Biochemist: The target is a DUF86 domain-containing protein, with this sequence: MKKERTCKMFIEDIIVSINKIEEYIKDFSYEKFNSNEMVVDAVIRNFEIIGEAVNNIPKEIHDKDNNIPWKEMKGLRNMVLHEYFGIDKSIIWEIANKDLAEVKPKIKLLLKSLK

The starting antibody Fv, numbered sequentially along each chain, is: VH: QVQLQQSGADLVRPGASVKLSCTASGFSFIKSGFHWVKQRPEQGLEWIGRIFGLLRWVKYAPKFQDKATLTADTSSNTAYLQLSSLTSEDTAVYYCGRLMFKSSWGQGTTLTVSS VL: DIVMTQSQKLMSTSVGDRVSITCKASQIVENWVAWYQQKPGQSPKPLIYLASNRNTGVPDRFTGSGSGTDFTLTINNVQSDDLADYFCLQNFGSYYTFGAGTKLELK

A model of the two together, with the target as the first chain:
Amino acid sequence: MKKERTCKMFIEDIIVSINKIEEYIKDFSYEKFNSNEMVVDAVIRNFEIIGEAVNNIPKEIHDKDNNIPWKEMKGLRNMVLHEYFGIDKSIIWEIANKDLAEVKPKIKLLLKSLK
Amino acid sequence: QVQLQQSGADLVRPGASVKLSCTASGFSFIKSGFHWVKQRPEQGLEWIGRIFGLLRWVKYAPKFQDKATLTADTSSNTAYLQLSSLTSEDTAVYYCGRLMFKSSWGQGTTLTVSS
Amino acid sequence: DIVMTQSQKLMSTSVGDRVSITCKASQIVENWVAWYQQKPGQSPKPLIYLASNRNTGVPDRFTGSGSGTDFTLTINNVQSDDLADYFCLQNFGSYYTFGAGTKLELK
């Protein structure tokens, strides 16, 4: 009960952060995204939130659905560190616009499977 | 100067596996995404998938989901394509490249699968 | 899957002509289209990204245009060195797809 409830909250946090990213980049072209440092930073912050949420979900839940890229999503928490190296904003854009959109319905299905 | 150096031509038997390499120089490996493309004689280009150098986040075209494995080694600035259960249909030239916006391509690796 | 259709497999032209190579997406891809040139025995060379931006070192006689579903690569003042295959690529969808190519040859 309590453990399952806490896990459910972290899964919900992932969905909330994906929805925020989608809202922030809605109707953006890549050129507009690339020139808007505030939006880029907001997207990266939500990548970190997603990564931390994944890190707090028990391994047994990760094992329930191996079609979710748990390891890669967990790695998103380190995106701030990599700003010192000037990561290509096109990679941030592809994750935000494509990879997370593919992941979102899988996360929603996982959430529905928990009580 | 930007360069993607691919491994040399390979001749392999059906049923075997092979691992092709693509070593980056003149640009940041960890800040980049690496794509693999198959080209058979008299056929078009087929996108296999891509991997991000830092996150190692992979995505495959459905046709290659059970054929290809993409990996990356940041210590050697090298991306890899592993092909399993080889058949004559895997005989092709394989390119690695950056395909997002400004692109660059390796020289290609010829793979021949022959009994 | 988004299908990229290059309806012309072969185009014959003369030096100095203007040639337009078309590519049609099976669904809207905005401006997420690139164009590549490939000569026999060589890897593809980038020409155009985001439908209309020339890659570094590409002569300005190569221009890209279009958005949505219909895209065109235009070669002005065709040179003998332009004899090659030309491919479009969409990178809008979840999976990248190429057109089948258009071979440009001189008459």

Where does it sit?

Structural biologist: On a largely helical surface. Heavy-chain F52, L55 and W57 in CDR-H2 cover a hydrophobic patch including target L76, M79, I91 and I95. Beside it, heavy-chain R50 and K59 meet acidic target residues, while light-chain W32 rests on target Y30 and W93. Every structure and binding effect here is a computed estimate, not a measurement.

Biochemist: Heavy-chain I30 contacts target F85, heavy-chain R50 salt-bridges target E94 and D99, and light-chain Y96 hydrogen-bonds to target E94. Will binding be weaker after heavy-chain I30T/R50H with light-chain Y96F?

Structural biologist: Yes, much weaker in the prediction, with no reliable placement on the target. Histidine is shorter than arginine and mostly uncharged, and phenylalanine lacks tyrosine's hydroxyl, so the acidic patch probably loses its partners. The starting design remains our template.

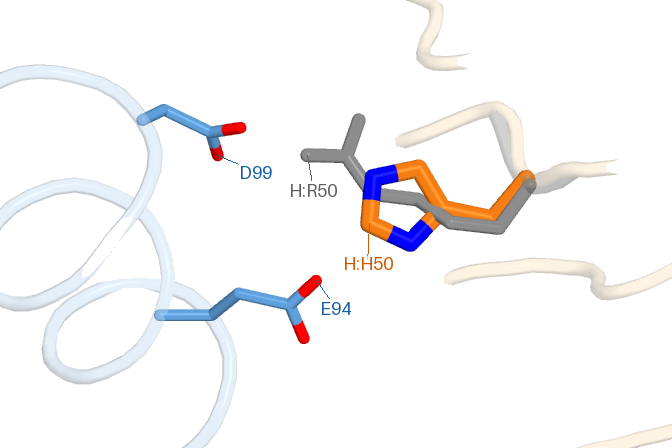
Heavy-chain R50H, overlaid on the template's pose near target E94 and D99, with the old side chain gray, the new orange and target residues blue. In every panel, a dashed line is a polar contact in that particular model; the text counts only contacts that most of the models share.

Biochemist: Heavy-chain F52 lies against target I91, E94 and I95, while heavy-chain S32 and L54 graze target I91 and I87, respectively. Does heavy-chain S32P/F52M/L54I cost us anything?

Structural biologist: Yes, much of the predicted binding is lost, and the pose is uncertain. Proline may distort CDR-H1, or flexible methionine may replace the ring poorly; the causes can't be separated.

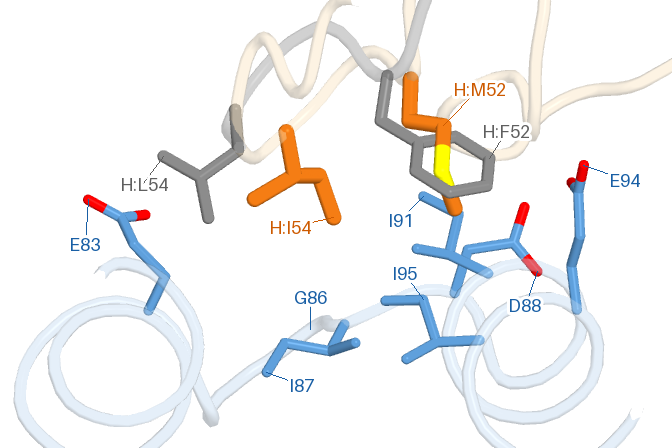
Heavy-chain F52M/L54I near target I87, I91, E94 and I95.

Biochemist: Next to that lightly engaged L54, heavy-chain L55 covers target G75 and M79. Does heavy-chain L54W/L55R lose or gain affinity?

Structural biologist: It loses a great deal of predicted affinity, and no convincing complex emerges. Arginine brings charge to a nonpolar surface, and tryptophan may be too bulky.

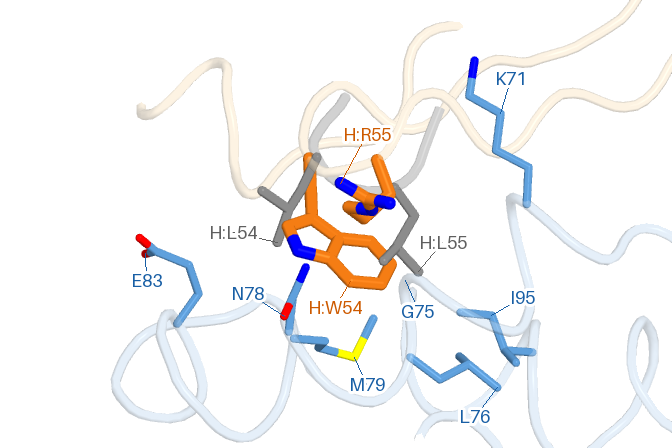
Heavy-chain L54W/L55R near target G75, L76, M79 and E83.

Biochemist: Heavy-chain R56 only brushes target E72, as light-chain G93 does target K98. Suppose heavy-chain R56Y and light-chain G93E were present. Would this be a poorer binder?

Structural biologist: Yes, a poorer one is predicted. The tyrosine still brushes target E72, the glutamate finds no stable partner, and heavy-chain W57 leaves target P69. Hydrogen bonds appear to target D88 and E102, so the contacts don't clearly explain the decline.

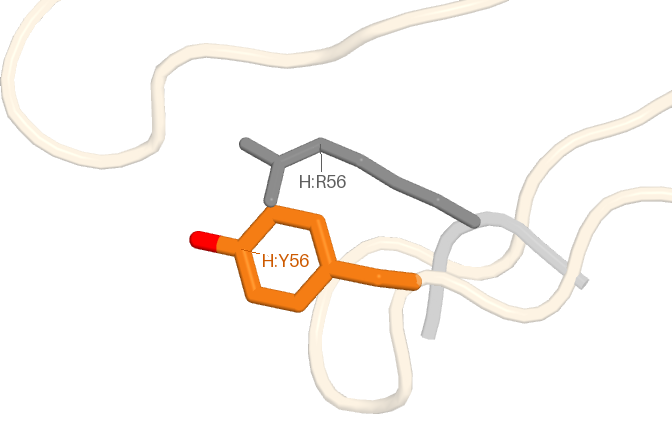
Heavy-chain R56Y, with no target residue close enough to draw.

Biochemist: Return to heavy-chain F52 on the hydrophobic patch, light-chain G93 by target K98, and light-chain Y96 bonded to target E94. What does heavy-chain F52I with light-chain G93T/Y96Q do to affinity?

Structural biologist: It lowers the computed affinity. Isoleucine keeps target I91 and I95 but misses E94, glutamine makes no lasting contact, and threonine only skims K98. Heavy-chain L55 also leaves target M79, suggesting looser packing across CDR-H2.

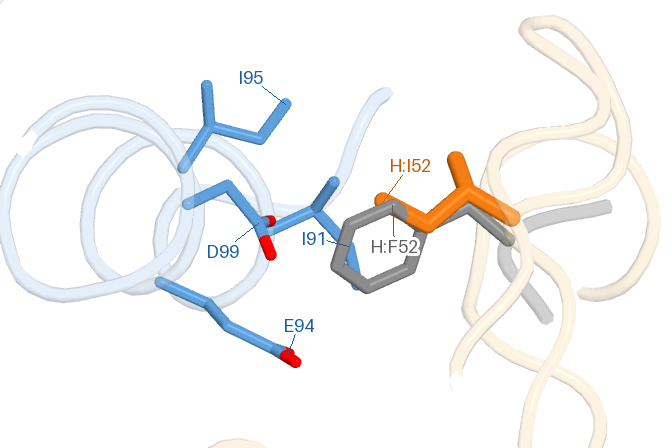
Heavy-chain F52I near target I91, E94 and I95.

Biochemist: Heavy-chain K59 salt-bridges target D99 and E102, light-chain F92 skims target K98, and light-chain Y96 has its bond to target E94. Is heavy-chain K59A with light-chain F92G/Y96F bad news for binding?

Structural biologist: Yes, very bad news in the model. Alanine loses the salt bridges and phenylalanine the hydrogen bond, while glycine stays marginal. Light-chain N91 gains a bond to target K98, apparently too little to offset leaving those acids unpaired.

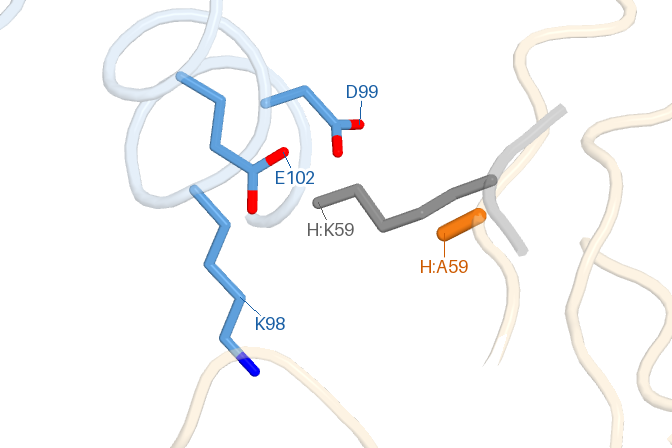
Heavy-chain K59A near target K98, D99 and E102.

Biochemist: Take the same heavy-chain K59 and light-chain F92, plus heavy-chain I30 on target F85. Will the target be held less tightly after heavy-chain I30R/K59R with light-chain F92A?

Structural biologist: No, more tightly, by prediction, and this becomes the template. Heavy-chain R30 salt-bridges target E83. Heavy-chain R59 pairs with target E102, lies against K98 and D99, and hydrogen-bonds to the K98 backbone. Heavy-chain L54 settles onto target M79 and E83, while the alanine hardly engages. Arginine's reach and broad charged group plausibly suit this acidic surface, though no substitution is tested alone.

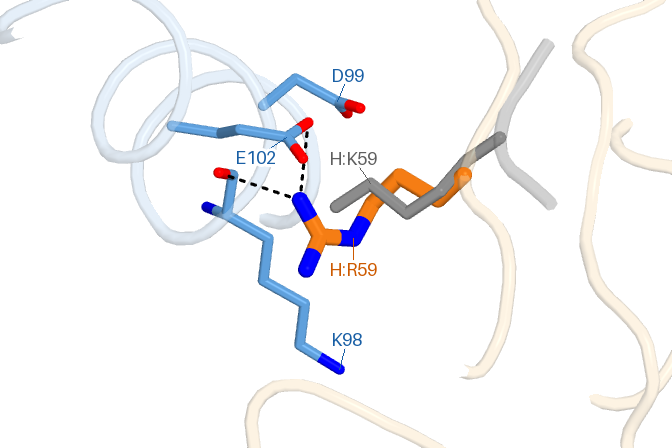
Heavy-chain K59R near target K98, D99 and E102.

Biochemist: Heavy-chain G33 just reaches target I91, heavy-chain R50 pairs with target E94 and D99, and heavy-chain L54 now covers target M79 and E83. Is there a binding cost to heavy-chain G33T/R50N/L54W?

Structural biologist: Yes, a large predicted cost, with no trustworthy pose. Asparagine cannot form salt bridges, and the added bulk at the other positions may crowd the interface.

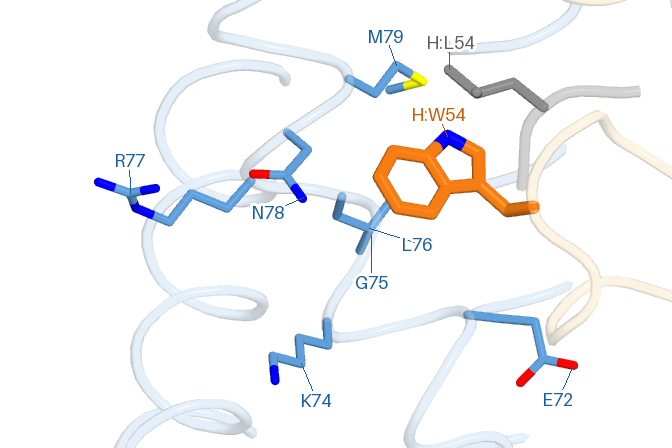
Heavy-chain L54W, overlaid on the template's pose near target G75, N78 and M79.

Biochemist: Besides heavy-chain R50 on its acids, heavy-chain R59 engages target K98, D99 and E102, and the light-chain G93 backbone now hydrogen-bonds to target K98. Does affinity fall or rise with heavy-chain R50S/R59K and light-chain G93P?

Structural biologist: Predicted affinity falls sharply. Serine loses touch with the target, and proline loses the backbone bond. The lysine takes over target E94 and D99 but leaves E102, which suggests that a lone lysine cannot do the work of both arginines.

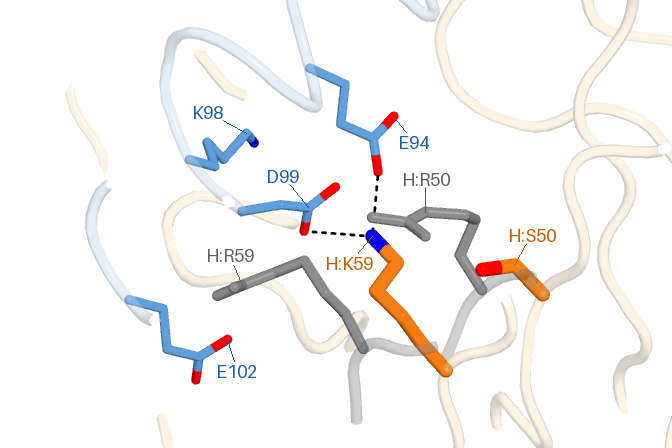
Heavy-chain R50S/R59K near target E94, K98, D99 and E102.

Biochemist: In CDR-L3, light-chain N91 bonds through its backbone to target K98, which light-chain S94 scarcely reaches. Suppose we had light-chain N91T/S94Q. Would the binder be poorer?

Structural biologist: No, it is predicted to be better, and we carry both forward. Threonine retains the backbone bond, while the longer glutamine lies along target K98 and hydrogen-bonds to its backbone, which may explain the gain. Heavy-chain R59 gives up that backbone and trades target E102 for E94, though its charge now sits near K98's.

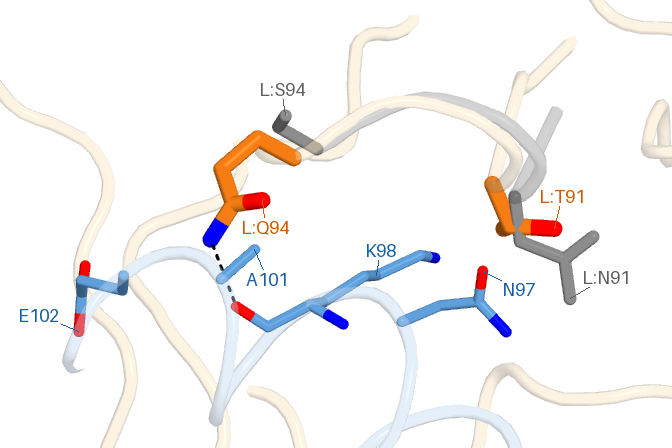
Light-chain N91T/S94Q near target N97, K98, A101 and E102.

Biochemist: Light-chain N31 hydrogen-bonds to target E31, light-chain Y96 does so to target E94, and light-chain N53 has no regular partner. What does light-chain N31T/N53K/Y96N do to affinity?

Structural biologist: It raises the predicted affinity, giving a new template. Those hydrogen bonds vanish: threonine and lysine merely graze target E31, and asparagine target K98. However, heavy-chain R50 and R59 gain packing against target E94 and D99, respectively. Perhaps the arginines settle more closely, but the contacts explain this only partly.

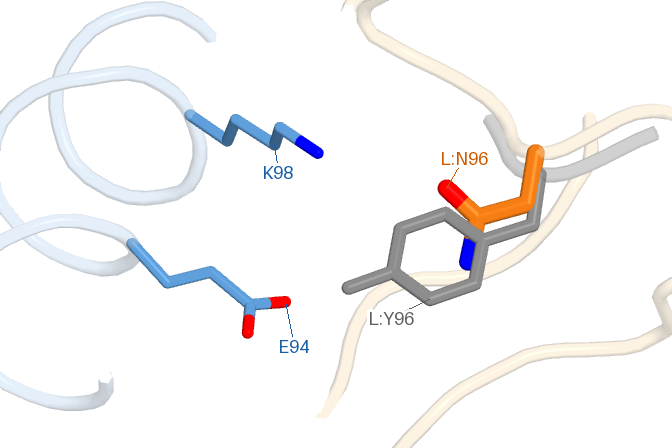
Light-chain Y96N near target E94 and K98.

Biochemist: Heavy-chain R59 now salt-bridges target E94 and D99 and lies against K98, with heavy-chain L54 still on target M79 and E83. Is heavy-chain L54I/R59K bad news?

Structural biologist: Yes, predicted binding weakens. Isoleucine hardly reaches its neighbours, and lysine pairs with target D99 and E102 without arginine's packing. Heavy-chain R50 and W57 also lose packing on target E94 and L100, respectively. Shape seems to matter even when charge and hydrophobicity are conserved.

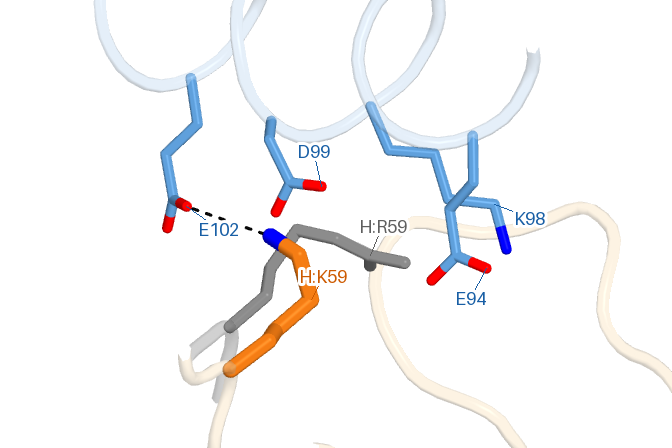
Heavy-chain R59K near target E94, K98, D99 and E102.

Biochemist: Heavy-chain F52 still covers target I91, E94 and I95, heavy-chain R59 holds its acids, and light-chain K53 grazes target E31. Will binding loosen after heavy-chain F52P/R59Q with light-chain K53R?

Structural biologist: Yes, greatly, according to the prediction, which finds no dependable pose. Proline removes the ring and may bend CDR-H2, while glutamine removes a charge. Either seems likelier to matter than the peripheral light-chain substitution.

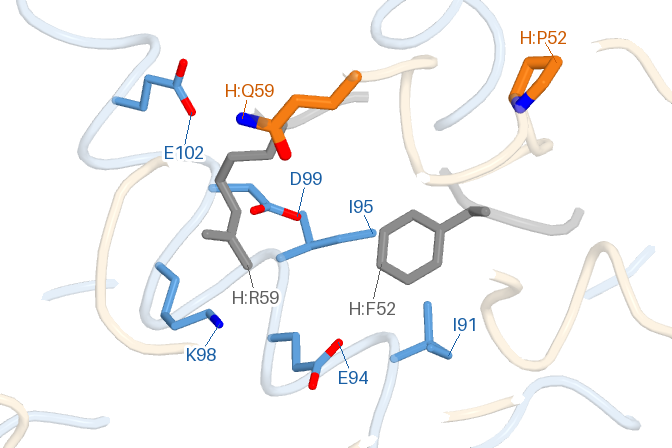
Heavy-chain F52P/R59Q near target I91, E94, I95 and D99.

Biochemist: Heavy-chain L55 covers target G75, L76 and M79, heavy-chain V58 skims target D99 and E102, and the light-chain T91 backbone bonds to target K98. Does heavy-chain L55D/V58I with light-chain T91Q cost us binding?

Structural biologist: Yes, the predicted loss is large and the placement unresolved. Burying aspartate against a hydrophobic patch is the likeliest cause, echoing the earlier variant with arginine there.

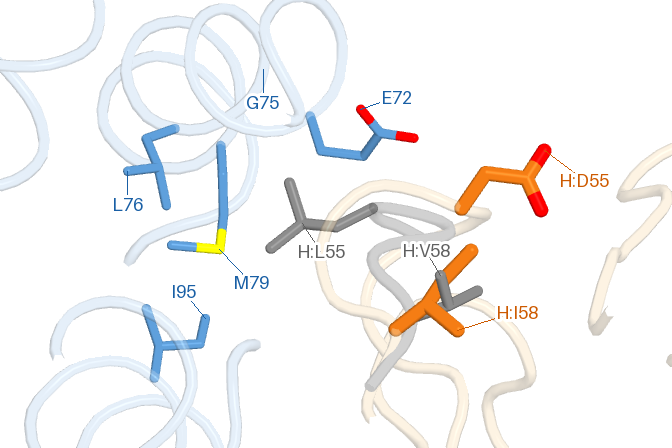
Heavy-chain L55D/V58I, overlaid on the template's pose near target G75, L76 and M79.

Biochemist: Heavy-chain R30 now only brushes target E83, as light-chain L50 does target E31, while heavy-chain F52 keeps its patch. Does heavy-chain R30P/F52L with light-chain L50Y lose or gain affinity?

Structural biologist: Neither, in the prediction, so the template stays. Proline disengages, leucine keeps target I91 and I95 but not E94, and nearby CDR-H2 packing thins. The tyrosine rests on target E31 and hydrogen-bonds to it, possibly compensating.

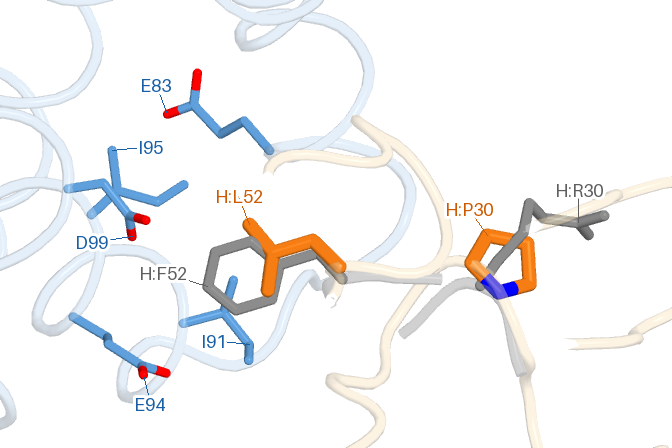
Heavy-chain R30P/F52L near target E83, I91, E94 and I95.

Biochemist: Take those same light contacts, heavy-chain R30 with target E83 and light-chain L50 with target E31. Would heavy-chain R30G with light-chain L50P make a poorer binder?

Structural biologist: Yes, a poorer one in the model. Neither new residue holds a contact, and light-chain W32 slips off target W93. Proline may disturb the loop beside that tryptophan.

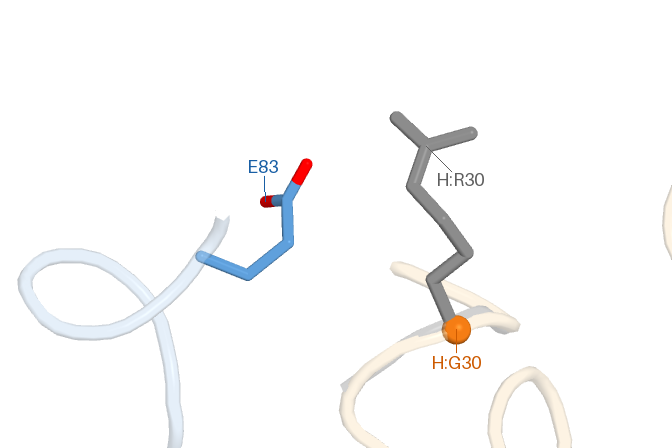
Heavy-chain R30G near target E83.

Biochemist: Heavy-chain K31 rests on target G86, heavy-chain R56 grazes target E72, and heavy-chain R59 pairs with target E94 and D99. What does heavy-chain K31L/R56E/R59S do to affinity?

Structural biologist: It lowers the expected affinity. Leucine adds contact with target I87, but glutamate only skims K71 and E72, and serine forfeits the salt bridges. Removing positive charge opposite an acidic surface probably outweighs the extra packing.

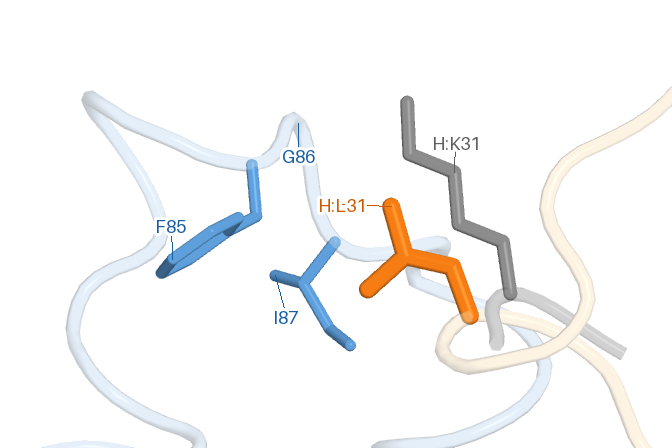
Heavy-chain K31L near target F85, G86 and I87.

Biochemist: Heavy-chain L54 lies on target M79 and E83, while light-chain E30 has no consistent contact. Is heavy-chain L54I with light-chain E30M bad news?

Structural biologist: Yes, binding is predicted to decline. Methionine reaches target S29, but isoleucine keeps only E83 and loses M79. Branching nearer the backbone may fit less well here.

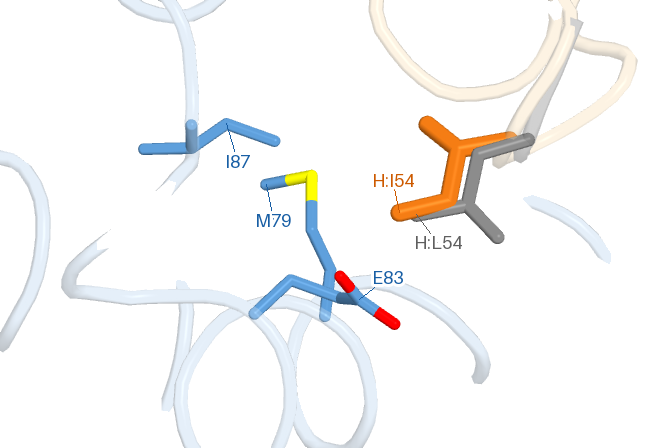
Heavy-chain L54I near target M79, E83 and I87.

Biochemist: Which design comes out best overall?

Structural biologist: The one with heavy-chain I30R/K59R and light-chain N31T/N53K/N91T/F92A/S94Q/Y96N. Its predicted binding is far better than the start's, and its interface is modelled confidently. Its sequence is: VH: QVQLQQSGADLVRPGASVKLSCTASGFSFRKSGFHWVKQRPEQGLEWIGRIFGLLRWVRYAPKFQDKATLTADTSSNTAYLQLSSLTSEDTAVYYCGRLMFKSSWGQGTTLTVSS VL: DIVMTQSQKLMSTSVGDRVSITCKASQIVETWVAWYQQKPGQSPKPLIYLASKRNTGVPDRFTGSGSGTDFTLTINNVQSDDLADYFCLQTAGQYNTFGAGTKLELK

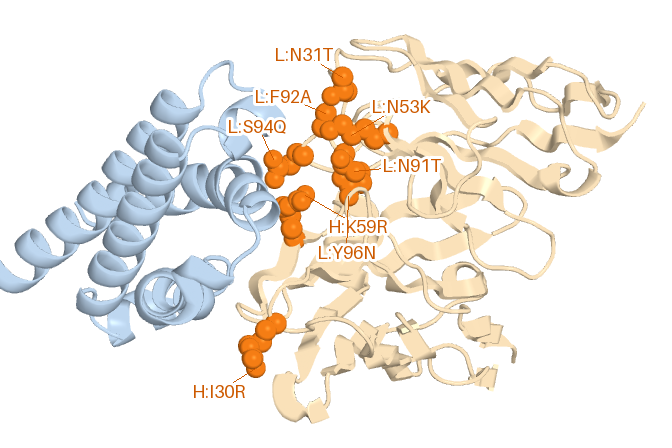
The whole final complex, with the target pale blue, the binder pale orange and side chains differing from the start as orange spheres.

Biochemist: So what does this target want?

Structural biologist: The predictions favor a hydrophobic CDR-H2 flanked by positive charge, although substitutions always come in groups, so individual roles are inferred. Heavy-chain F52, L54, L55 and W57 cover the patch around target L76, M79, I91 and I95, and leucine at heavy-chain 52 is tolerated in one combination. Arginines at heavy-chain 50 and 59 suit target E94 and D99.

Around target K98, the favored arrangement is backbone hydrogen bonding from light-chain T91 and G93, with glutamine at light-chain 94. Light-chain W32 and heavy-chain F101 supply aromatic packing around target Y30, while the light-chain Y96 hydrogen bond appears dispensable.

The predictions argue against replacing heavy-chain R50 or R59, putting charge at heavy-chain 55, using isoleucine or tryptophan at heavy-chain 54, or placing proline at heavy-chain 52 or light-chain 50 or 93.